A phenylalanine, one of a neighbouring pair on a helix, lies at the heart of the site considered here on the twitching motility protein from Formicidae. The binder is a nanobody, numbered sequentially along its chain rather than by an antibody scheme. All structures and effects on binding are computed, and are best read as informed estimates rather than measurements.

The target sequence is: MSKEIETKIVVSAELRKLLIEQSTAIATLKRVLINFKKLPKTNQTLPKITGRLTNLEDQWKTCQALHVRILQTVTAEEEKTIPYLVEEEFFTAEDAYLEAADYIRDEIG

The starting design, and initial lead, is: QVQLQESGGGLVQAGGSLRLSCAASGSISSNDLVGWYRQAPGKQREFVAISYEGKTVQAGSVKGRFTISRDNAKNTVYLQMNSLEPEDTAVYYCNVLNPKGSYWGQGTQVTVSA

Backbone model:
């Protein structure tokens, strides 16, 4: 049985837009580590490593801001039903951020 | 690295109040997302209140009754809980997100008796 993105509970157009924006932001966040690993070791200079870490932190700030906007928009019913909150997708994204941050910081030392 | 220690939990009668404190071992910036979460036995953890860049949001079930605040000079986050109900019974966790990591306390038990 495949998982359906559409649920029986209809969310507002505003919430749907925010959820889509957050999904895109999380995907962008996850690409930072992938792109960092493609950087040849000879190009892993301190300024470039630091620049990638700064970019990662900026992407994470975007995810945090969108998370707050989602929380400001959801109803009490939606808090208990939408997959974004029920499955704790924000904290899964946080795990991805921390993995990337730890990896990139380790390359500095 | 930030270590968090919650305090202020306990047993209270319905209609009562408690104030939870979360002392952080390091600086808390207004840019850090801080929050309170709770987990009752057999239920999923749920958000209670968050504070981020001067904004606060409370879960619908506690809106009007619970207020998150922070004192950055004391590196402390608070949750003021008023008009407590038995359904508020849970372990309450403090969370701080900063650029270097996500930090959770060990939790403090809140039990609301009828």
């Amino acid at each position: 049985m495949s998982k359906e993105i559409e649920t029986k509970i209809v969310v507002s157009a505003e919430l749907r837009k925010l959820l889509i924006e957050q999904s895109t932001a999380i995907a962008t966040l996850k690409r930072v580590l992938i792109n960092f690993k493609k950087l040849p070791k000879t190009n892993q200079t301190l300024p470039k490593i630091t620049g990638r870490l700064t970019n990662l932190e900026d992407q994470w700030k975007t995810c945090q801001a969108l998370h707050v906007r989602i929380l400001q928009t959801v109803t009490a019913e939606e808090e208990k039903t939408i997959p974004y909150l029920v499955e704790e997708e924000f904290f899964t994204a946080e795990d991805a951020y921390l993995e990337a941050a730890d990896y990139i910081r380790d390359e500095i030392g | 690295q930030v270590q968090l220690q919650e305090s202020g939990g306990g047993l209270v009668q319905a209609g009562g109040s408690l104030r939870l404190s979360c002392a952080a071992s390091g600086s808390i910036s207004s840019n850090d997302l801080v929050g309170w979460y709770r987990q009752a036995p057999g239920k999923q953890r749920e958000f209670v209140a968050i504070s981020y860049e001067g904004k606060t949001v409370q879960a619908g079930s506690v809106k009007g009754r619970f207020t998150i605040s922070r004192d950055n000079a004391k590196n402390t986050v608070y949750l003021q809980m008023n008009s407590l109900e038995p359904e508020d019974t849970a372990v309450y966790y403090c969370n701080v997100l900063n650029p270097k990591g996500s930090y959770w306390g060990q939790g403090t038990q809140v039990t609301v008796s009828a």

In the starting model, the binder's framework residues Tyr37 and Trp104 rest against that phenylalanine, the target's Phe91. CDR2 covers the target's helix from Gln64 to Gln72, while CDR3 reaches its Phe90, Glu94 and Tyr97.

The first design, with arginine in place of Gly101 in CDR3, shows far poorer predicted binding. The glycine only grazes the target's Leu98, and the variant cannot be placed reliably on the target. A long, charged side chain may not fit here, or the loop may need a backbone shape that glycine adopts most easily.

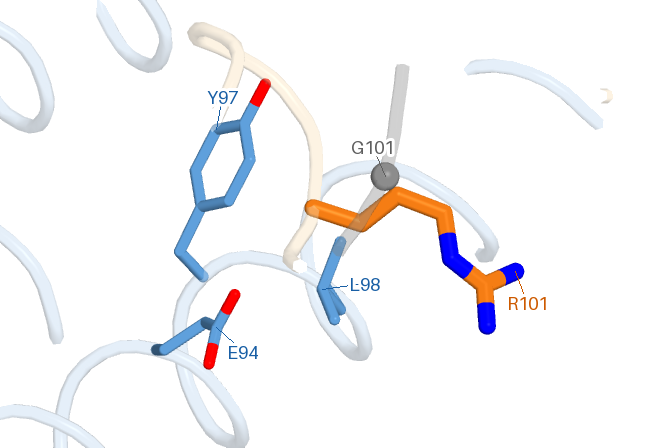
Arginine (orange) in place of Gly101 (gray), laid onto the earlier pose, with the target's Glu94, Tyr97 and Leu98 (blue). These views use one predicted model apiece and draw its polar contacts as dashes; the text counts only contacts that most of the models share.

For isoleucine in place of Val57 in CDR2, the forecast is weaker binding. The valine sits against the target's Leu71 and Gln72, whereas the variant's position is uncertain. Isoleucine adds just one carbon, which suggests a close fit with little room to spare.

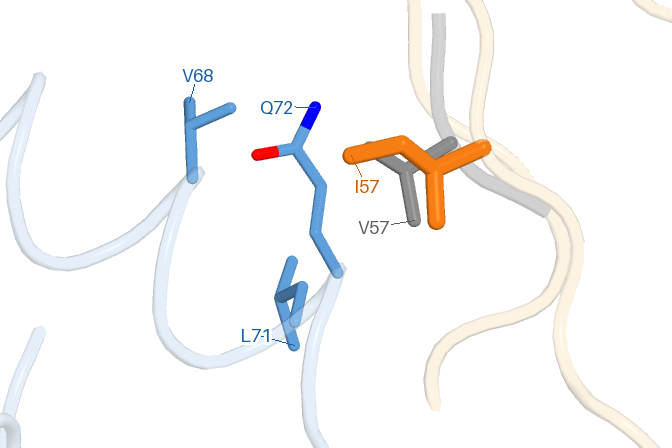
Isoleucine in place of Val57, with the target's Val68, Leu71 and Gln72.

Compared with the current lead, tyrosine in place of Ile50 is predicted to bind much more weakly. This CDR2 isoleucine meets the target's Val68 and Leu71, a natural pairing of aliphatic side chains. No dependable arrangement emerges with tyrosine, whose rigid ring and hydroxyl may suit that patch poorly.

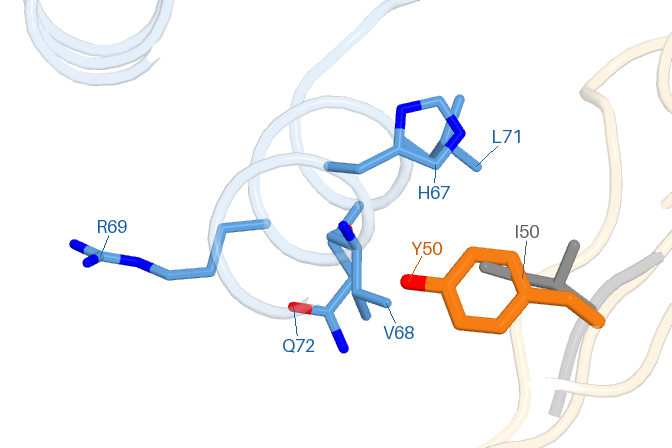
Tyrosine in place of Ile50, laid onto the earlier pose, with the target's His67, Val68, Arg69, Leu71 and Gln72.

A design with serine in place of Lys100 in CDR3 seems, in the model, to bind about as strongly as the current lead. Both residues merely brush the target's Leu98, so the lysine's length and charge probably contribute little. The lead is unchanged.

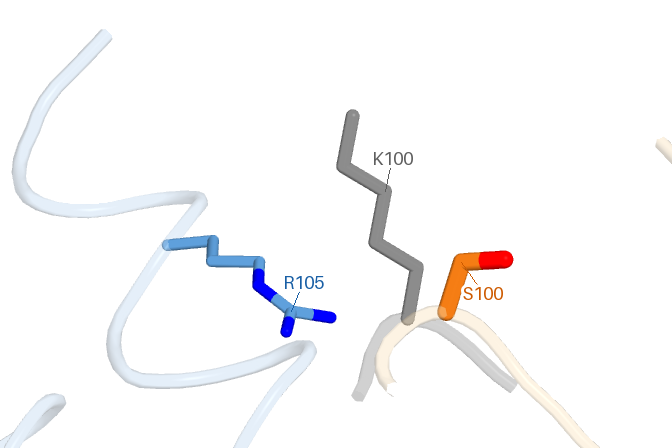
Serine in place of Lys100, with the target's Arg105.

The complex with serine in place of Gly101 is expected to be far looser. The glycine's slight contact with the target's Leu98 again gives way to an unresolved binding mode. Since a small side chain fares as badly as a large one, the loop probably depends on glycine's backbone freedom or on having no side chain here.

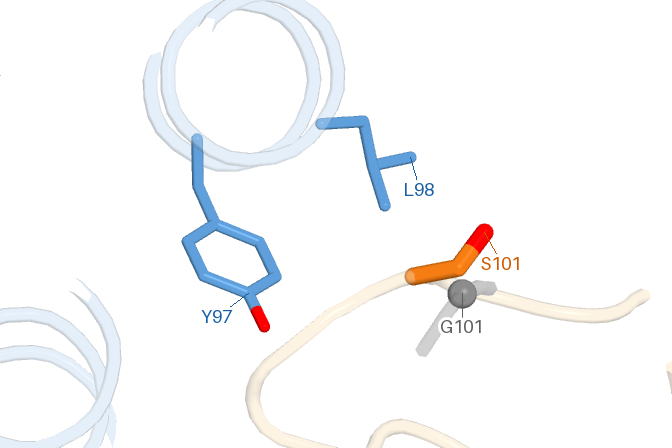
Serine in place of Gly101, laid onto the earlier pose, with the target's Tyr97 and Leu98.

A design combining serine in place of Val57 with leucine in place of Lys100 shows much poorer predicted binding. The valine lay against the target's Leu71 and Gln72 and the lysine skimmed its Leu98, but the variant has no trustworthy placement. Loss of the valine's nonpolar surface is a plausible cause, although the two substitutions cannot be separated.

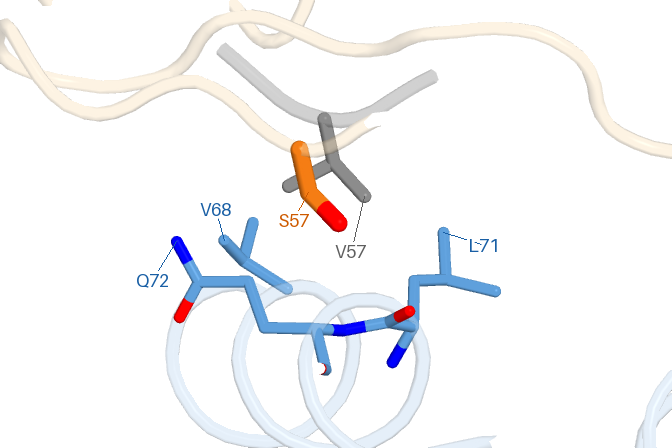
Serine in place of Val57, with the target's Val68, Leu71 and Gln72.

With leucine in place of Pro99 in CDR3, the prediction is better binding. Proline offers a backbone hydrogen bond to the target's Tyr97. Leucine keeps it, adds another to the target's Arg105, and lays its side chain against Glu57 and Lys61. Its longer reach may let it cover the hydrocarbon portions of these charged residues, and replacing proline also frees a backbone NH. This design becomes the current lead.

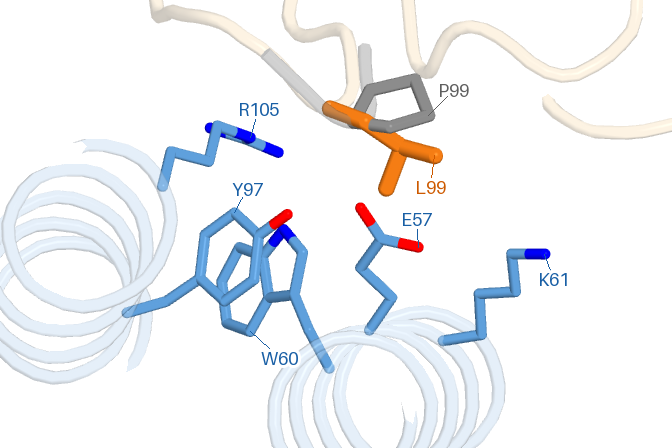
Leucine in place of Pro99, with the target's Glu57, Trp60, Lys61, Tyr97 and Arg105.

Relative to that lead, methionine in place of Leu97 in CDR3 is computed to bind more strongly. The leucine touches the target's Trp60, Phe90 and Glu94, while methionine exchanges Trp60 for Phe91. Its flexible, sulfur-containing chain suits aromatic surfaces and may settle better across the two phenylalanines. The substitution is carried forward alongside Leu99.

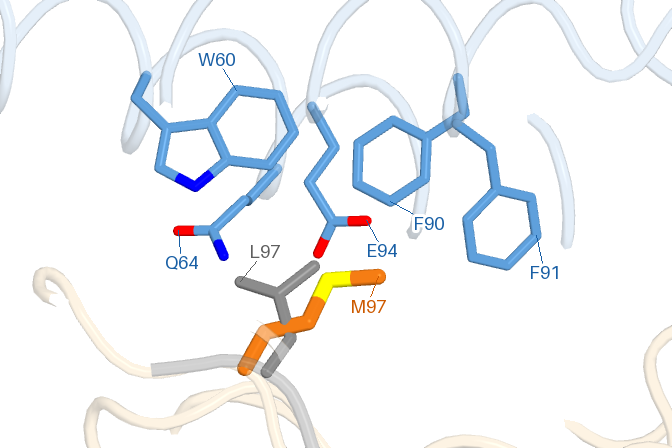
Methionine in place of Leu97, with the target's Trp60, Gln64, Phe90, Phe91 and Glu94.

A design with histidine in place of Ile50 appears, by prediction, to bind far less strongly than the current lead. Where isoleucine nestles against the target's Val68 and Leu71, histidine leaves the docking uncertain. Like tyrosine, it brings a flat ring with polar atoms to a patch that seems to prefer aliphatic carbon.

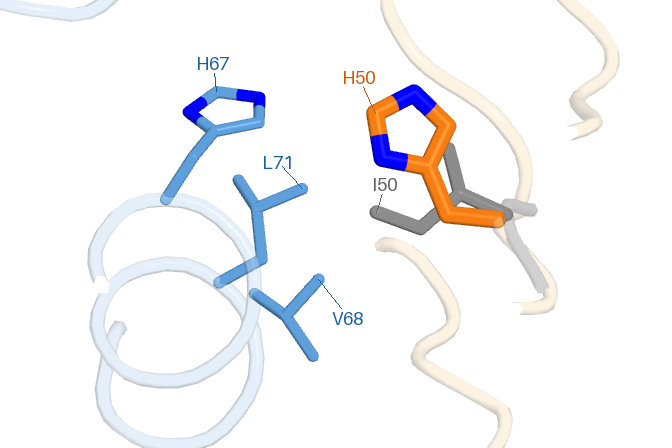
Histidine in place of Ile50, laid onto the earlier pose, with the target's His67, Val68 and Leu71.

The complex with glutamate in place of Lys100 is expected to be about as tight as before. Either residue makes only glancing contact with the target's Leu98 and Arg105. Reversing the charge might seem attractive beside an arginine, but no salt bridge appears, and the lead keeps its lysine.

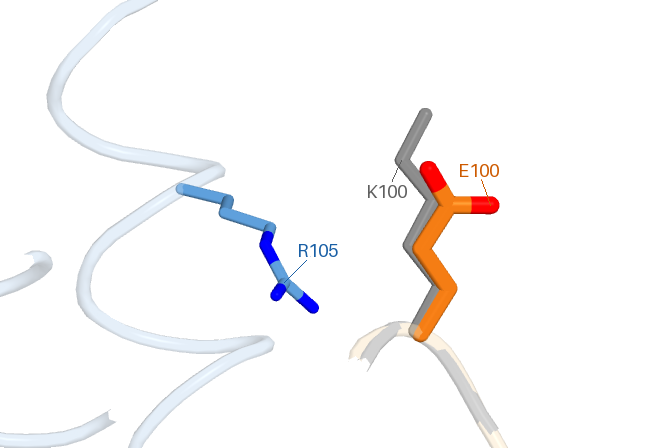
Glutamate in place of Lys100, with the target's Arg105.

The variant with methionine in place of Leu99 shows essentially unchanged predicted binding. Methionine preserves the contacts with the target's Glu57 and Lys61 and the backbone hydrogen bonds to Tyr97 and Arg105, and also reaches Trp60. That addition brings no evident benefit, suggesting that either nonpolar chain fills the space adequately. Leucine stays.

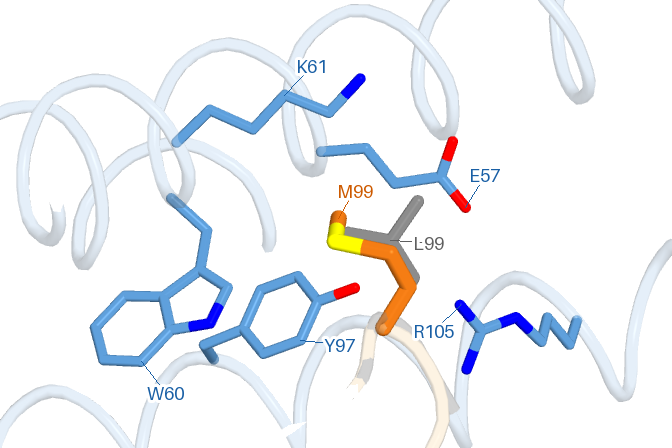
Methionine in place of Leu99, with the target's Glu57, Trp60, Lys61, Tyr97 and Arg105.

For serine in place of Leu33 in CDR1, the forecast is much weaker binding. Leucine lies against the target's Gln64 and Phe90, whereas serine scarcely reaches Gln64 and loses Phe90. The binder's Ile50 also parts from the target's Leu71, and its Met97 from Phe91. A sizeable nonpolar residue here may therefore support the surrounding interface as well as making contacts of its own.

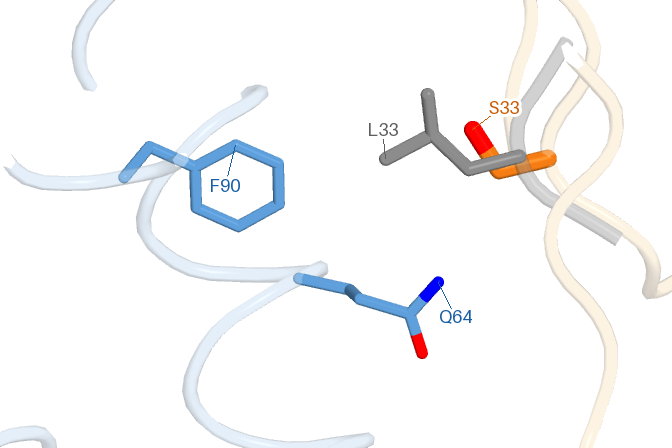
Serine in place of Leu33, with the target's Gln64 and Phe90.

Set against the current lead, threonine in place of Ile50 together with valine in place of Leu99 is predicted to bind far more weakly. Threonine loses the target's Val68 and hardly meets Leu71. Valine keeps both backbone hydrogen bonds but no longer reaches the target's Glu57 or Lys61. The binder shifts, and its Phe47 leaves the target's Glu79. Both side chains are shortened, and either could be responsible.

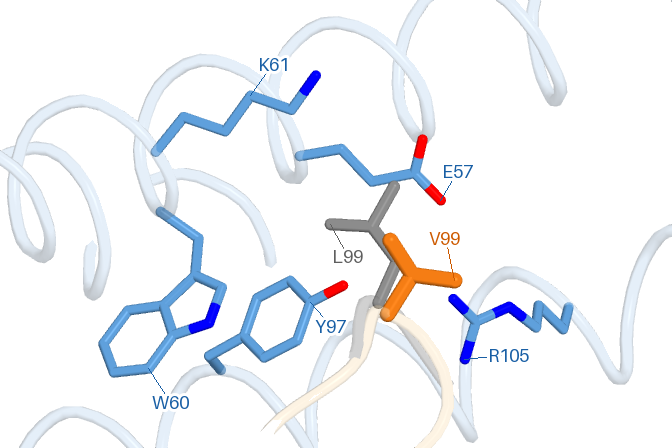
Valine in place of Leu99, with the target's Glu57, Trp60, Lys61, Tyr97 and Arg105.

A design with tryptophan in place of Tyr52 in CDR2 and asparagine in place of Met97 seems, in the model, to bind much less strongly. The tyrosine covered the target's Gln64, Ala65 and Val68, and the methionine its Phe90, Phe91 and Glu94, but the variant cannot be positioned with any certainty. Polar asparagine is chemically a poor partner for two phenylalanines, though this design alone cannot assign the blame.

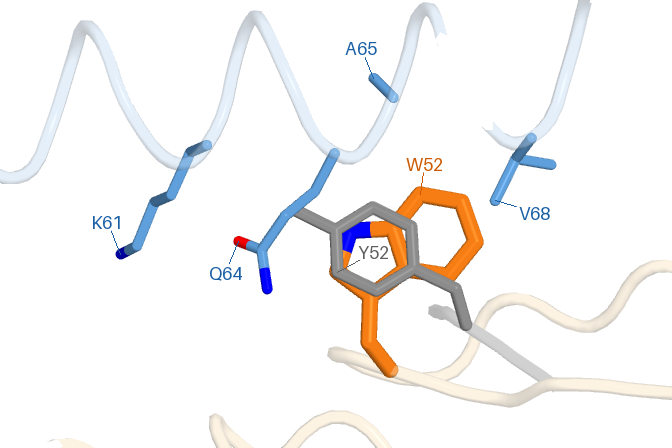
Tryptophan in place of Tyr52, with the target's Lys61, Gln64, Ala65 and Val68.

The complex with methionine in place of Leu33 and arginine in place of Lys100 is expected to be tighter. Methionine keeps leucine's contacts with the target's Gln64 and Phe90. Arginine lies against the target's Arg105, which lysine only grazed; arginines can stack, although their like charges are brought close. Meanwhile, the binder's Gln44 loses a hydrogen bond to the backbone of the target's Val86, its Phe47 leaves Glu79, and its Ile50 leaves Leu71. These contacts do not clearly explain the gain, and neither substitution can be credited alone. Both enter the current lead.

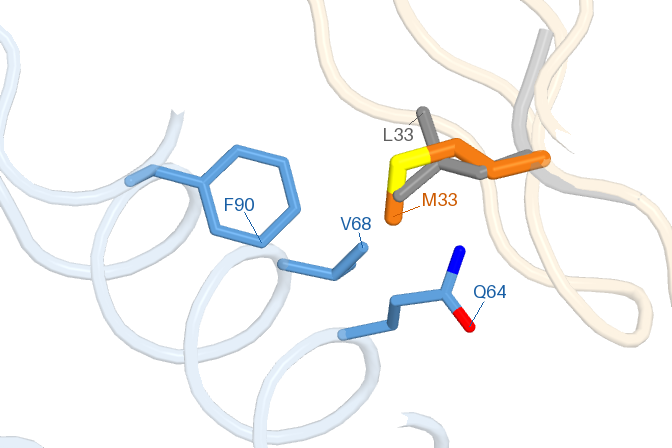
Methionine in place of Leu33, with the target's Gln64, Val68 and Phe90.

The variant with glutamine in place of Glu53 in CDR2 shows far poorer predicted binding. Neither residue touches the target consistently, so the contacts offer no explanation. An indirect effect on loop shape or overall charge is possible.

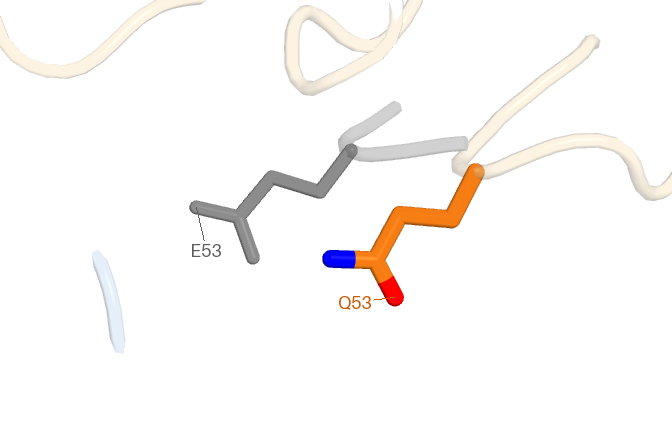
Glutamine in place of Glu53, with no target residue near enough to be drawn.

For tryptophan in place of Tyr52 on its own, the prediction is no real change. Tryptophan retains the target's Gln64 and Ala65 but loses Val68. The binder's Phe47 regains the target's Glu79, while its Leu99 loses Lys61. This tolerance points to Asn97 as the likelier problem in the earlier pairing, although the lead has changed since. Tyrosine is retained.

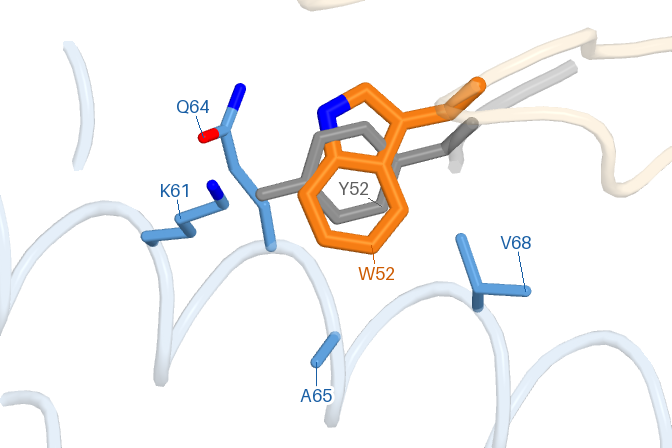
Tryptophan in place of Tyr52, with the target's Lys61, Gln64, Ala65 and Val68.

The best design overall carries Met33, Met97, Leu99 and Arg100. Its interface is modelled with confidence, and it is predicted to bind far better than the starting design.

Its sequence is: QVQLQESGGGLVQAGGSLRLSCAASGSISSNDMVGWYRQAPGKQREFVAISYEGKTVQAGSVKGRFTISRDNAKNTVYLQMNSLEPEDTAVYYCNVMNLRGSYWGQGTQVTVSA

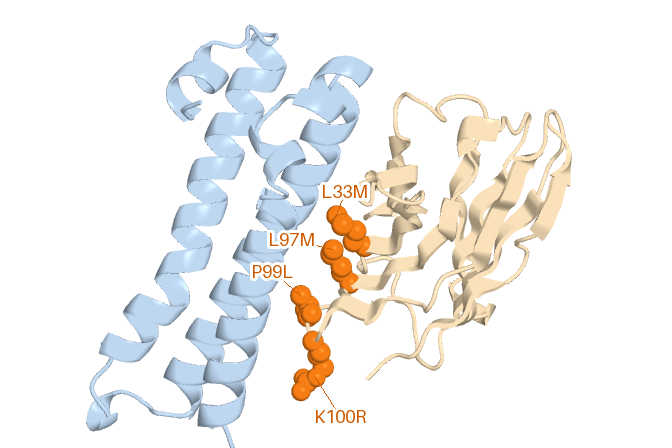
The final complex, with the target pale blue, the binder pale orange, and side chains that differ from the start as orange spheres.

The predictions favor a binder that covers the target's Phe90 and Phe91 with flexible nonpolar side chains: methionine at 97 and leucine or methionine at 33, beside the framework's Tyr37 and Trp104. At binder position 99 they favor leucine or methionine, long enough to reach the target's Glu57 and Lys61 while the backbone bonds to Tyr97 and Arg105. Along the target's Gln64 to Gln72 stretch, they favor keeping Ile50, Val57 and an aromatic residue at 52. Hydrogen bonds from the binder's Ser102 to the target's Glu94, and from the Gly60 backbone to Glu79, persist but are untested.

Binder position 100 appears permissive, with arginine favored only in combination with Met33. The changes to avoid, on these predictions, are polar rings at 50, a small polar residue at 33, extra bulk at 57 and probably a polar residue at 97. The binder's Gly101 and Glu53 are also best left alone, even though they make little or no contact with the target.